# Nanobody variants against ribosomal protein eL8/eL30/eS12/Gadd45

The target is a ribosomal protein eL8/eL30/eS12/Gadd45 domain-containing protein from Bacillota.

Target sequence: MTHCARSLQPIMNSKLNSAIGFAMKAGKLVSGDFSVEKTVRARKAKLALIDSEASDNTKDKYRSMCENAGIALIEVEELGRWIGKPGRMIAAATDEQFTTMIKRASAQE

Starting nanobody, numbered sequentially along the chain: QLQLVESGGGLVQPGGSLRLSCEASGFTLSGSISGWYRQAPGKQRELVAFIMDEDNTQYADSVKGRFTISRDNAKNTVYLQMNSLRPEDTAIYYCATLVVYEDDPNPQELYWGKGTPVTVSS

Computed backbone of the complex, before any changes:
Amino acid sequence: MTHCARSLQPIMNSKLNSAIGFAMKAGKLVSGDFSVEKTVRARKAKLALIDSEASDNTKDKYRSMCENAGIALIEVEELGRWIGKPGRMIAAATDEQFTTMIKRASAQE
Amino acid sequence: QLQLVESGGGLVQPGGSLRLSCEASGFTLSGSISGWYRQAPGKQRELVAFIMDEDNTQYADSVKGRFTISRDNAKNTVYLQMNSLRPEDTAIYYCATLVVYEDDPNPQELYWGKGTPVTVSS
């Protein structure tokens, strides 16, 4: 199924959603519980992103993990949608420049 | 209809400069992320620079200090000023912008121009 069967009218998007989507397209995000946990524990993550609808247990897990690693954790509405992986509740940025882009976009929203 | 048209490529000697332009129609660039990618023969396409706004621009390490990305919102155009060009900068340069499709479960896609070739050679 292709996007050609749908409306092609580009629309404005939030700066944050655009930043995380672009980082994913650039190969600078990992997503999913296993991949993010591995990346944070290896000290390769510069920032973590968590879906606002993640369970309390999941949020507590990643809050602790990010605090221990000294990295920020940003809550994002509909994270999986905006990174093109529906259902994903957690992601991490692995690149300093894309982390800066995402943090700046988050502060502007 | 969304269209991205690159221009400004060409043949230039090492140390020279070129300014690439990417004019968009059917889409307003000021509300999105736009960037320049390049693909040299036999290599994968790589991100060169991108711009969200004047305060949020990023560059590949290989071009920092030599290339500058900018956007003129009134002309709906993104530019790449390339200075101190090297033979290693030889590639086809592609403009890309992030677009959002209404009610799509995977709502964000990169839309690509056709590319403009740049050759840096004596």

All structures and effects on binding described here are computational predictions, not measurements.

## 1. Y59F

Y59F in the binder's CDR2 leaves predicted binding about the same. Y59 hydrogen-bonds to target Q97 through its backbone, and phenylalanine keeps that bond, which probably explains why the hydroxyl is dispensable. Binder L47 loses contact with target F22 at no evident cost. The starting design remains the template.

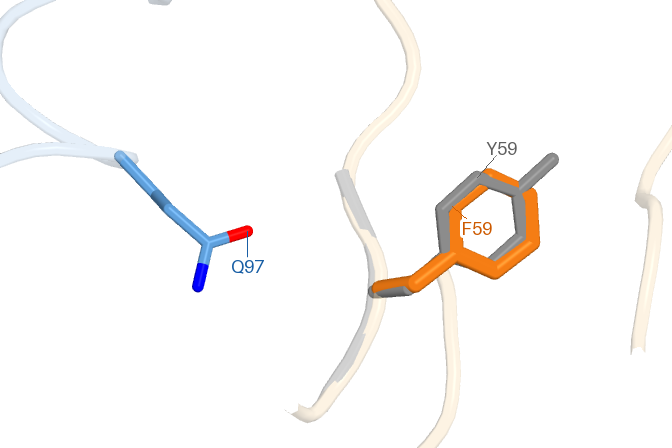
Y59F beside target Q97, with the old side chain in gray, the new one in orange and the target in blue. Only one of the repeated predictions is pictured each time, with dashes for its possible hydrogen bonds; the description keeps to bonds found in a majority of the models.

## 2. E109S

The CDR3 mutation E109S gives a better predicted binder. Glutamate and serine both merely graze target K25, so the contacts do not explain the gain. An acid near a lysine might look useful, but this pair forms no salt bridge in the model. The candidate becomes the template.

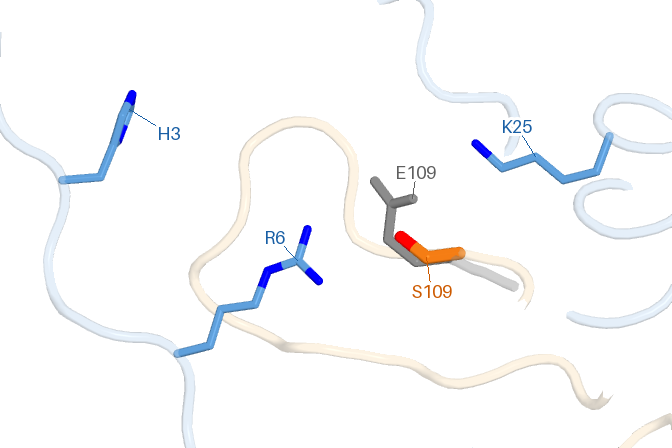
E109S with target H3, R6 and K25.

## 3. F50L

For F50L in CDR2, the predicted effect is negative. Both side chains lie against target F22, F98 and M101, a hydrophobic patch on the helices, though the smaller leucine may cover it less well than a flat ring. Binder M52 gains contact with target M101, while binder Q108 loses its hydrogen bond to target N13, so the cost may not be wholly local. F50 stays.

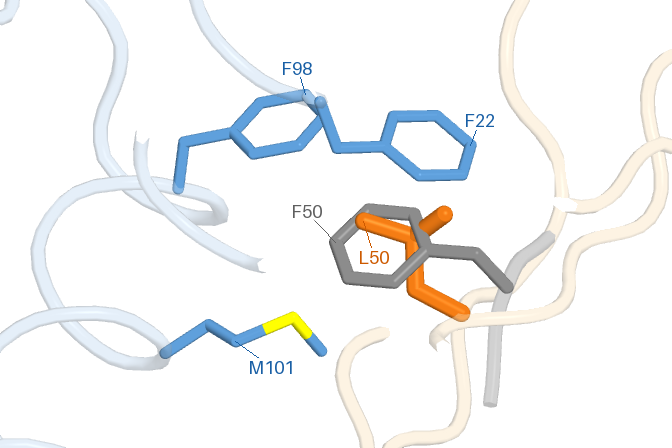
F50L with target F22, F98 and M101.

## 4. N106Q

N106Q in CDR3 makes a much poorer predicted binder. N106 rests against G84 in a target loop, whereas glutamine only brushes target R81 and G84. The hydrogen bond from binder Q108 to target N13 also disappears. Glycine allows a close approach to the backbone, and an extra methylene plausibly spoils that fit even though the amide is preserved. The template keeps N106.

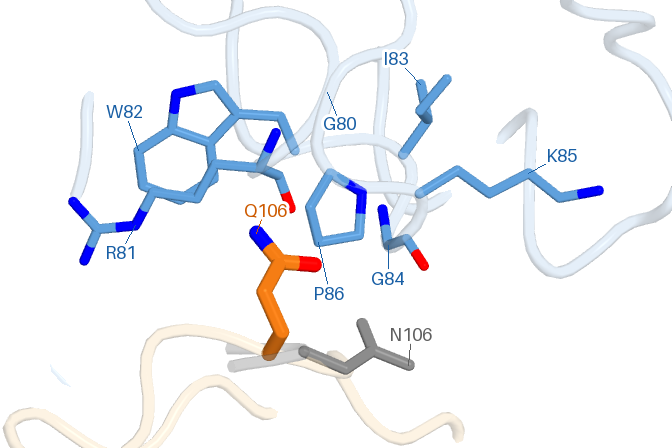
N106Q alongside the target segment from G80 to P86.

## 5. L98I

The predicted effect of L98I, also in CDR3, is strongly negative. Leucine contacts S18 and F22 on a target helix, but isoleucine reaches only F22, and binder N106 comes away from target G84. These side chains have the same volume, so shape is the likely issue: branching next to the backbone may alter how CDR3 sits. The mutation is dropped.

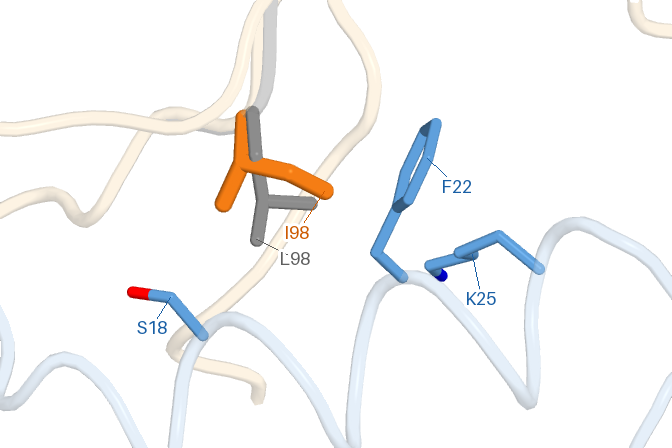
L98I with target S18, F22 and K25.

## 6. D55M

With D55M in CDR2, predicted binding is essentially unchanged. Either residue has only glancing contact with target R104, suggesting that this side chain contributes little. Elsewhere, binder M52 meets target M101 and binder D103 forms a salt bridge with target R6, while binder N56 loses contact with target R104. These shifts bring no net benefit, and D55 is retained.

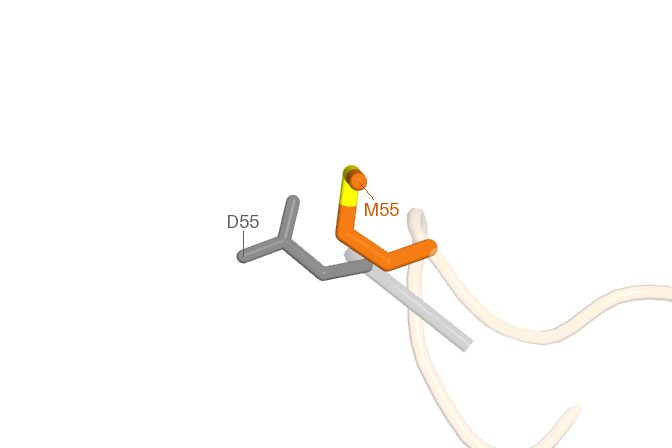
D55M, with no target residue near enough to be drawn.

## 7. Y101W, Q108L and L110W

Combining Y101W, Q108L and L110W in CDR3 yields a poorer predicted binder. At binder position 101, tyrosine contacts target R6 and P10, while tryptophan lies along R6, S7 and L8. Binder W110 keeps the leucine's contact with target F22 but loses K25, and binder V100 picks up target W82.

The largest chemical change is at binder Q108, which hydrogen-bonds to target N13, to the backbone of target N17 and W82, and through its own backbone to target K25. Leucine sits against target G21 and W82 with none of those bonds. That loss is a likely cause, although the three mutations cannot be separated here. None is carried forward.

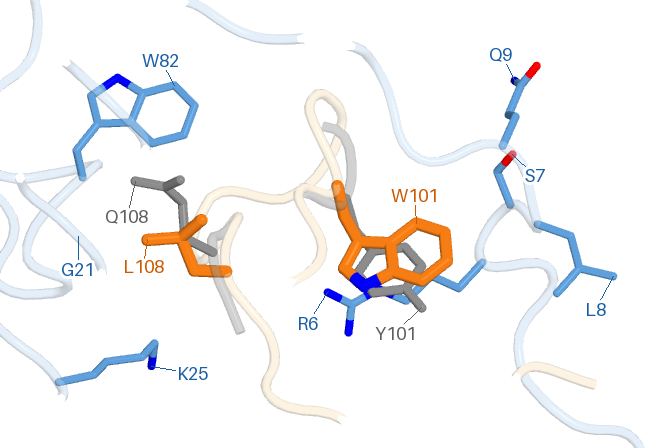
Q108L and Y101W with target R6, S7, L8, Q9, G21, K25 and W82.

## 8. Q58N, D104A and S109Q

Together, Q58N in CDR2 and D104A and S109Q in CDR3 have a positive predicted effect. Binder N58 contacts both Q97 and F98 on a target helix, where glutamine met only Q97. D104A gives up a salt bridge with target R6 and leaves no lasting contact. Binder position 109 still just skims target K25, and binder L110 loses its contact with that lysine.

The added contact with F98 may help, but no single mutation can take the credit. The salt bridge at least appears expendable in this combination. All three mutations enter the template.

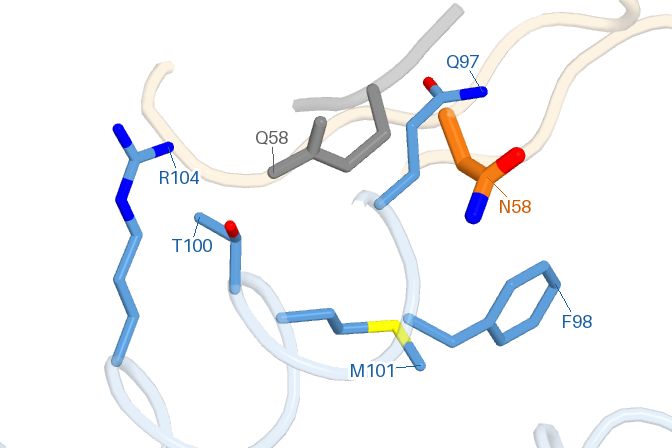
Q58N with target Q97, F98, T100, M101 and R104.

## 9. N106T

The N106T candidate is a poorer predicted binder than the new template. Asparagine lies against target G84, whereas threonine makes no consistent contact with the target. Since both the longer glutamine and the short, branched threonine fall behind, this CDR3 site seems to need asparagine's particular reach and shape. N106 is kept.

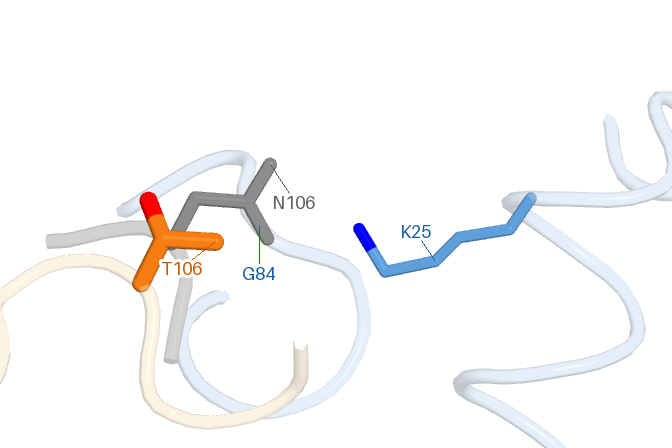
N106T with target K25 and G84.

## 10. Q108W

Q108W in the binder's CDR3 has a strongly negative predicted effect. Glutamine nestles against target W82 and hydrogen-bonds with target N13, N17, K25 and W82. With tryptophan, the binder cannot be placed reliably, so its new contacts are unknown. A bulky indole probably cannot fit this site or replace an amide that both donates and accepts hydrogen bonds. The template is unchanged.

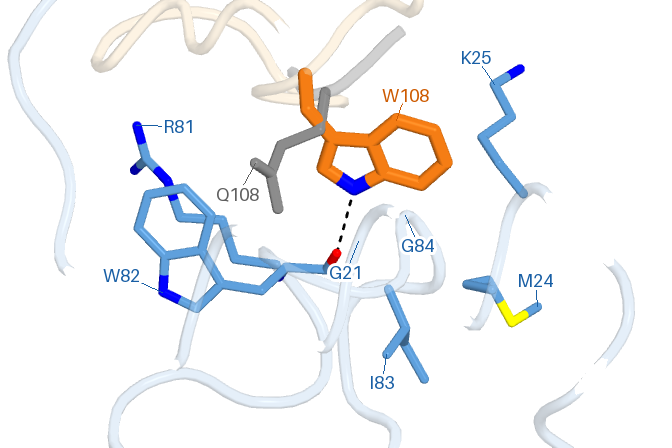
Binder Q108W with target G21, M24, K25 and R81 through G84.

## 11. Y59L

Y59L is neutral for predicted binding. The tyrosine's backbone hydrogen bond to target Q97 gives way to a marginal contact with the same residue. Taken with Y59F, this suggests that neither the hydroxyl nor the ring matters much at this CDR2 position. Y59 remains in the template.

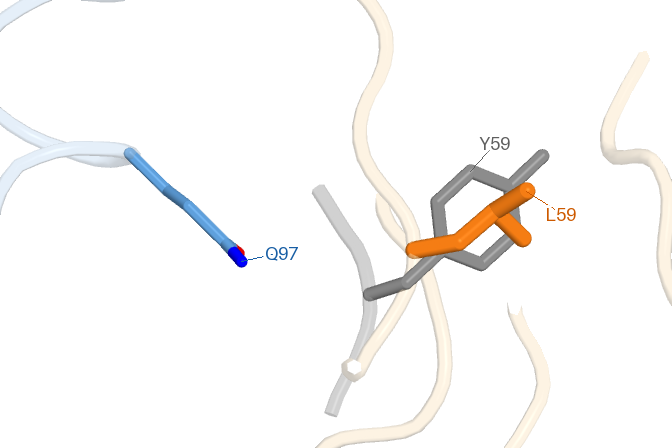
Y59L next to target Q97.

## 12. E102Y

E102Y in CDR3 produces a poorer predicted binder. Tyrosine keeps the glutamate's contact with target I11 and adds a backbone hydrogen bond to target R81, so the contacts do not account for the decline. One possibility is that a negative charge suits the surroundings of that arginine better than a large neutral ring. E102 stays.

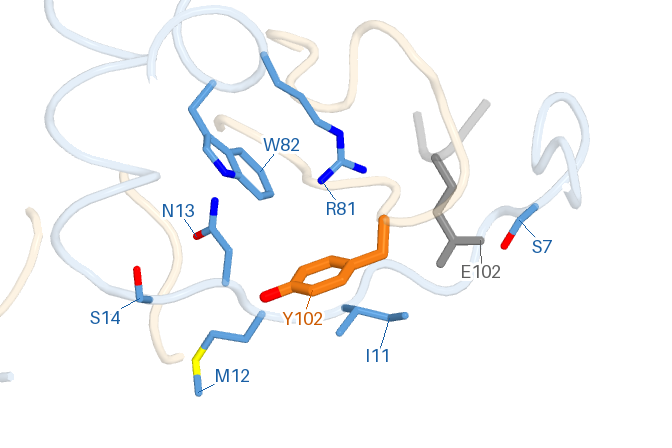
E102Y with target S7, I11 through S14, R81 and W82.

## 13. N56W

The predicted effect of N56W in CDR2 is negative. Asparagine contacts target M101 and R104 and hydrogen-bonds to the M101 backbone. Tryptophan spreads further along that helix, adding target A105 and Q108, and trades the backbone bond for one to target Q108.

Meanwhile, binder M52 loses target A105 and binder N106 loses target G84. The larger footprint apparently fails to make up for a well-placed amide and the contacts disturbed elsewhere. The mutation is not kept.

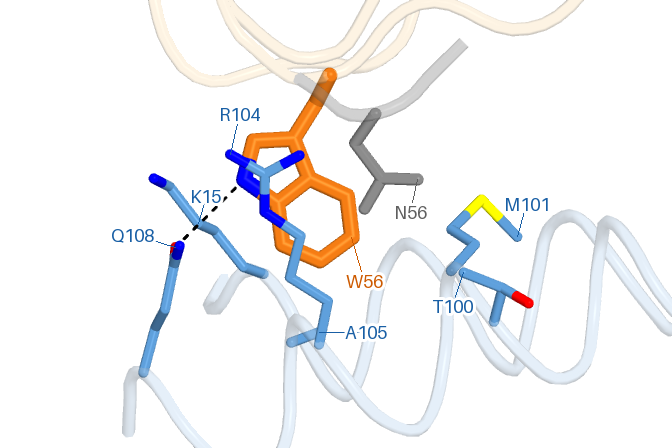
N56W with target K15, T100, M101, R104, A105 and Q108.

## 14. F27N, E102R and P105M

A candidate carrying F27N in CDR1 with E102R and P105M in CDR3 is a much poorer predicted binder. F27N removes the ring that rests on target P10, leaving no stable contact. E102R exchanges contact with target I11 for a backbone hydrogen bond to target R81. P105M loses the proline's light contacts with target R81, G84 and P86.

The losses extend along CDR3: binder V100 leaves target I11, binder N106 leaves target G84, and binder Q108 no longer bonds to target N13. Removing a proline may loosen the loop, but the charge reversal or the missing ring could matter as much. All three are discarded.

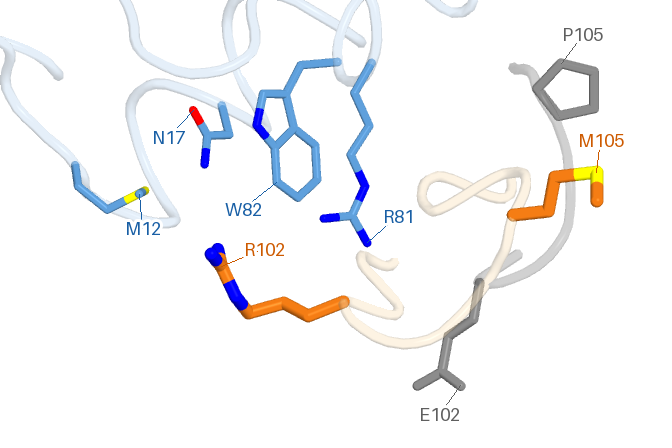
E102R and P105M with target M12, N17, R81 and W82, with the old binder superimposed on the new pose.

## 15. N58Y

N58Y in CDR2 makes a better predicted binder. Tyrosine contacts target Q97 and F98, just as asparagine does, so no new partner explains the gain. Its broad ring plausibly covers those residues more fully and is a better match for the nonpolar F98 than a small amide. Y58 joins the template.

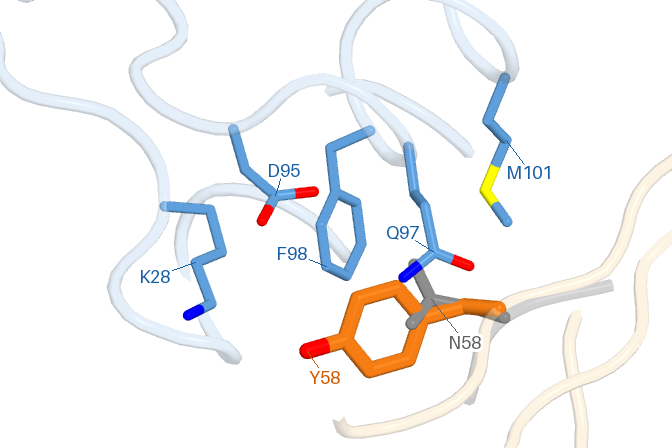
N58Y with target K28, D95, Q97, F98 and M101.

## 16. Q109S

Q109S makes no appreciable difference to predicted binding. Both residues sit at the fringe of target K25. Binder V100 gains contact with target W82, and binder S30 and E102 gain backbone hydrogen bonds to target K15 and R81 respectively, without evident benefit. As serine and glutamine perform alike, the earlier gain from E109S may reflect removal of the charge more than smaller size. The template keeps Q109.

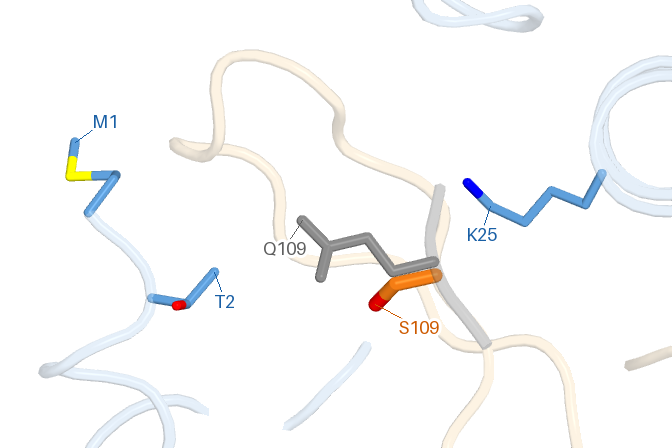
Q109S with target M1, T2 and K25.

## 17. N56F, Y58N and E102R

N56F and Y58N in CDR2, combined with E102R in CDR3, have a strongly negative predicted effect. Binder F56 contacts target T100, M101 and R104 but, like tryptophan, lacks the hydrogen bond to the M101 backbone. Binder N58 bonds to target Q97 while losing F98. Binder R102 keeps target I11 and adds a backbone bond to target R81.

Binder F50 gains target F98 and M101, but binder M52 leaves target K15, and binder D55 and Y59 lose their backbone bonds to target R104 and Q97 respectively. CDR2 thus appears to sit differently. Y58N undoes a favorable mutation and probably contributes, though each mutation's share is unknown. The template stands.

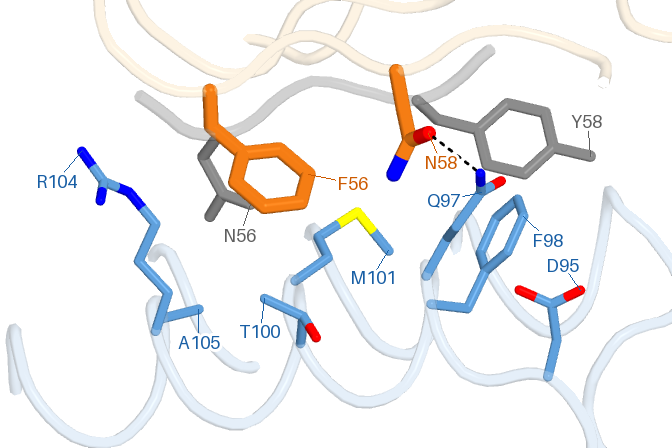
N56F and Y58N with target D95, Q97, F98, T100, M101, R104 and A105.

## The best design and what the target wants

Candidate 15 is the best overall. It differs from the start by Q58Y, D104A and E109Q, and is a far better predicted binder with a confidently modelled interface.

Final sequence: QLQLVESGGGLVQPGGSLRLSCEASGFTLSGSISGWYRQAPGKQRELVAFIMDEDNTYYADSVKGRFTISRDNAKNTVYLQMNSLRPEDTAIYYCATLVVYEDAPNPQQLYWGKGTPVTVSS

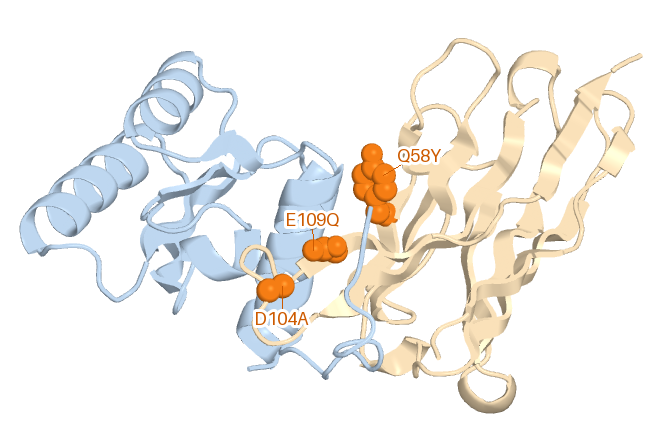
The final complex, with the target in pale blue, the binder in pale orange and the side chains of Q58Y, D104A and E109Q as orange spheres.

The predictions favor hydrophobic cover over the target's helical surface around S18, F22, F98 and M101. Binder I33, L47, F50, M52, Y58 and L98 provide it. Among the residues compared, aromatic rings do best at binder positions 50 and 58, and leucine is strongly preferred to isoleucine at 98. Binder F27, V99 and V100 line the target loop at P10 and I11, and binder P107 meets target R81 and W82, though none of these is tested alone.

They also favor precisely sized amides at three binder sites: N56 at the backbone of target M101, N106 against target G84, and Q108 among target N13, N17, K25 and W82. Glutamate is the preferred residue tried at binder position 102, and a neutral polar side chain suits 109. Positions 55 and 59 tolerate the substitutions tried.

The predictions argue against replacing binder N56 or Q108 with large aromatics, changing the length or branching of N106, or disturbing how CDR3 lies against target N13 and G84. Added contacts are not enough by themselves, and the favored designs keep these close polar fits while covering the hydrophobic surface beside them.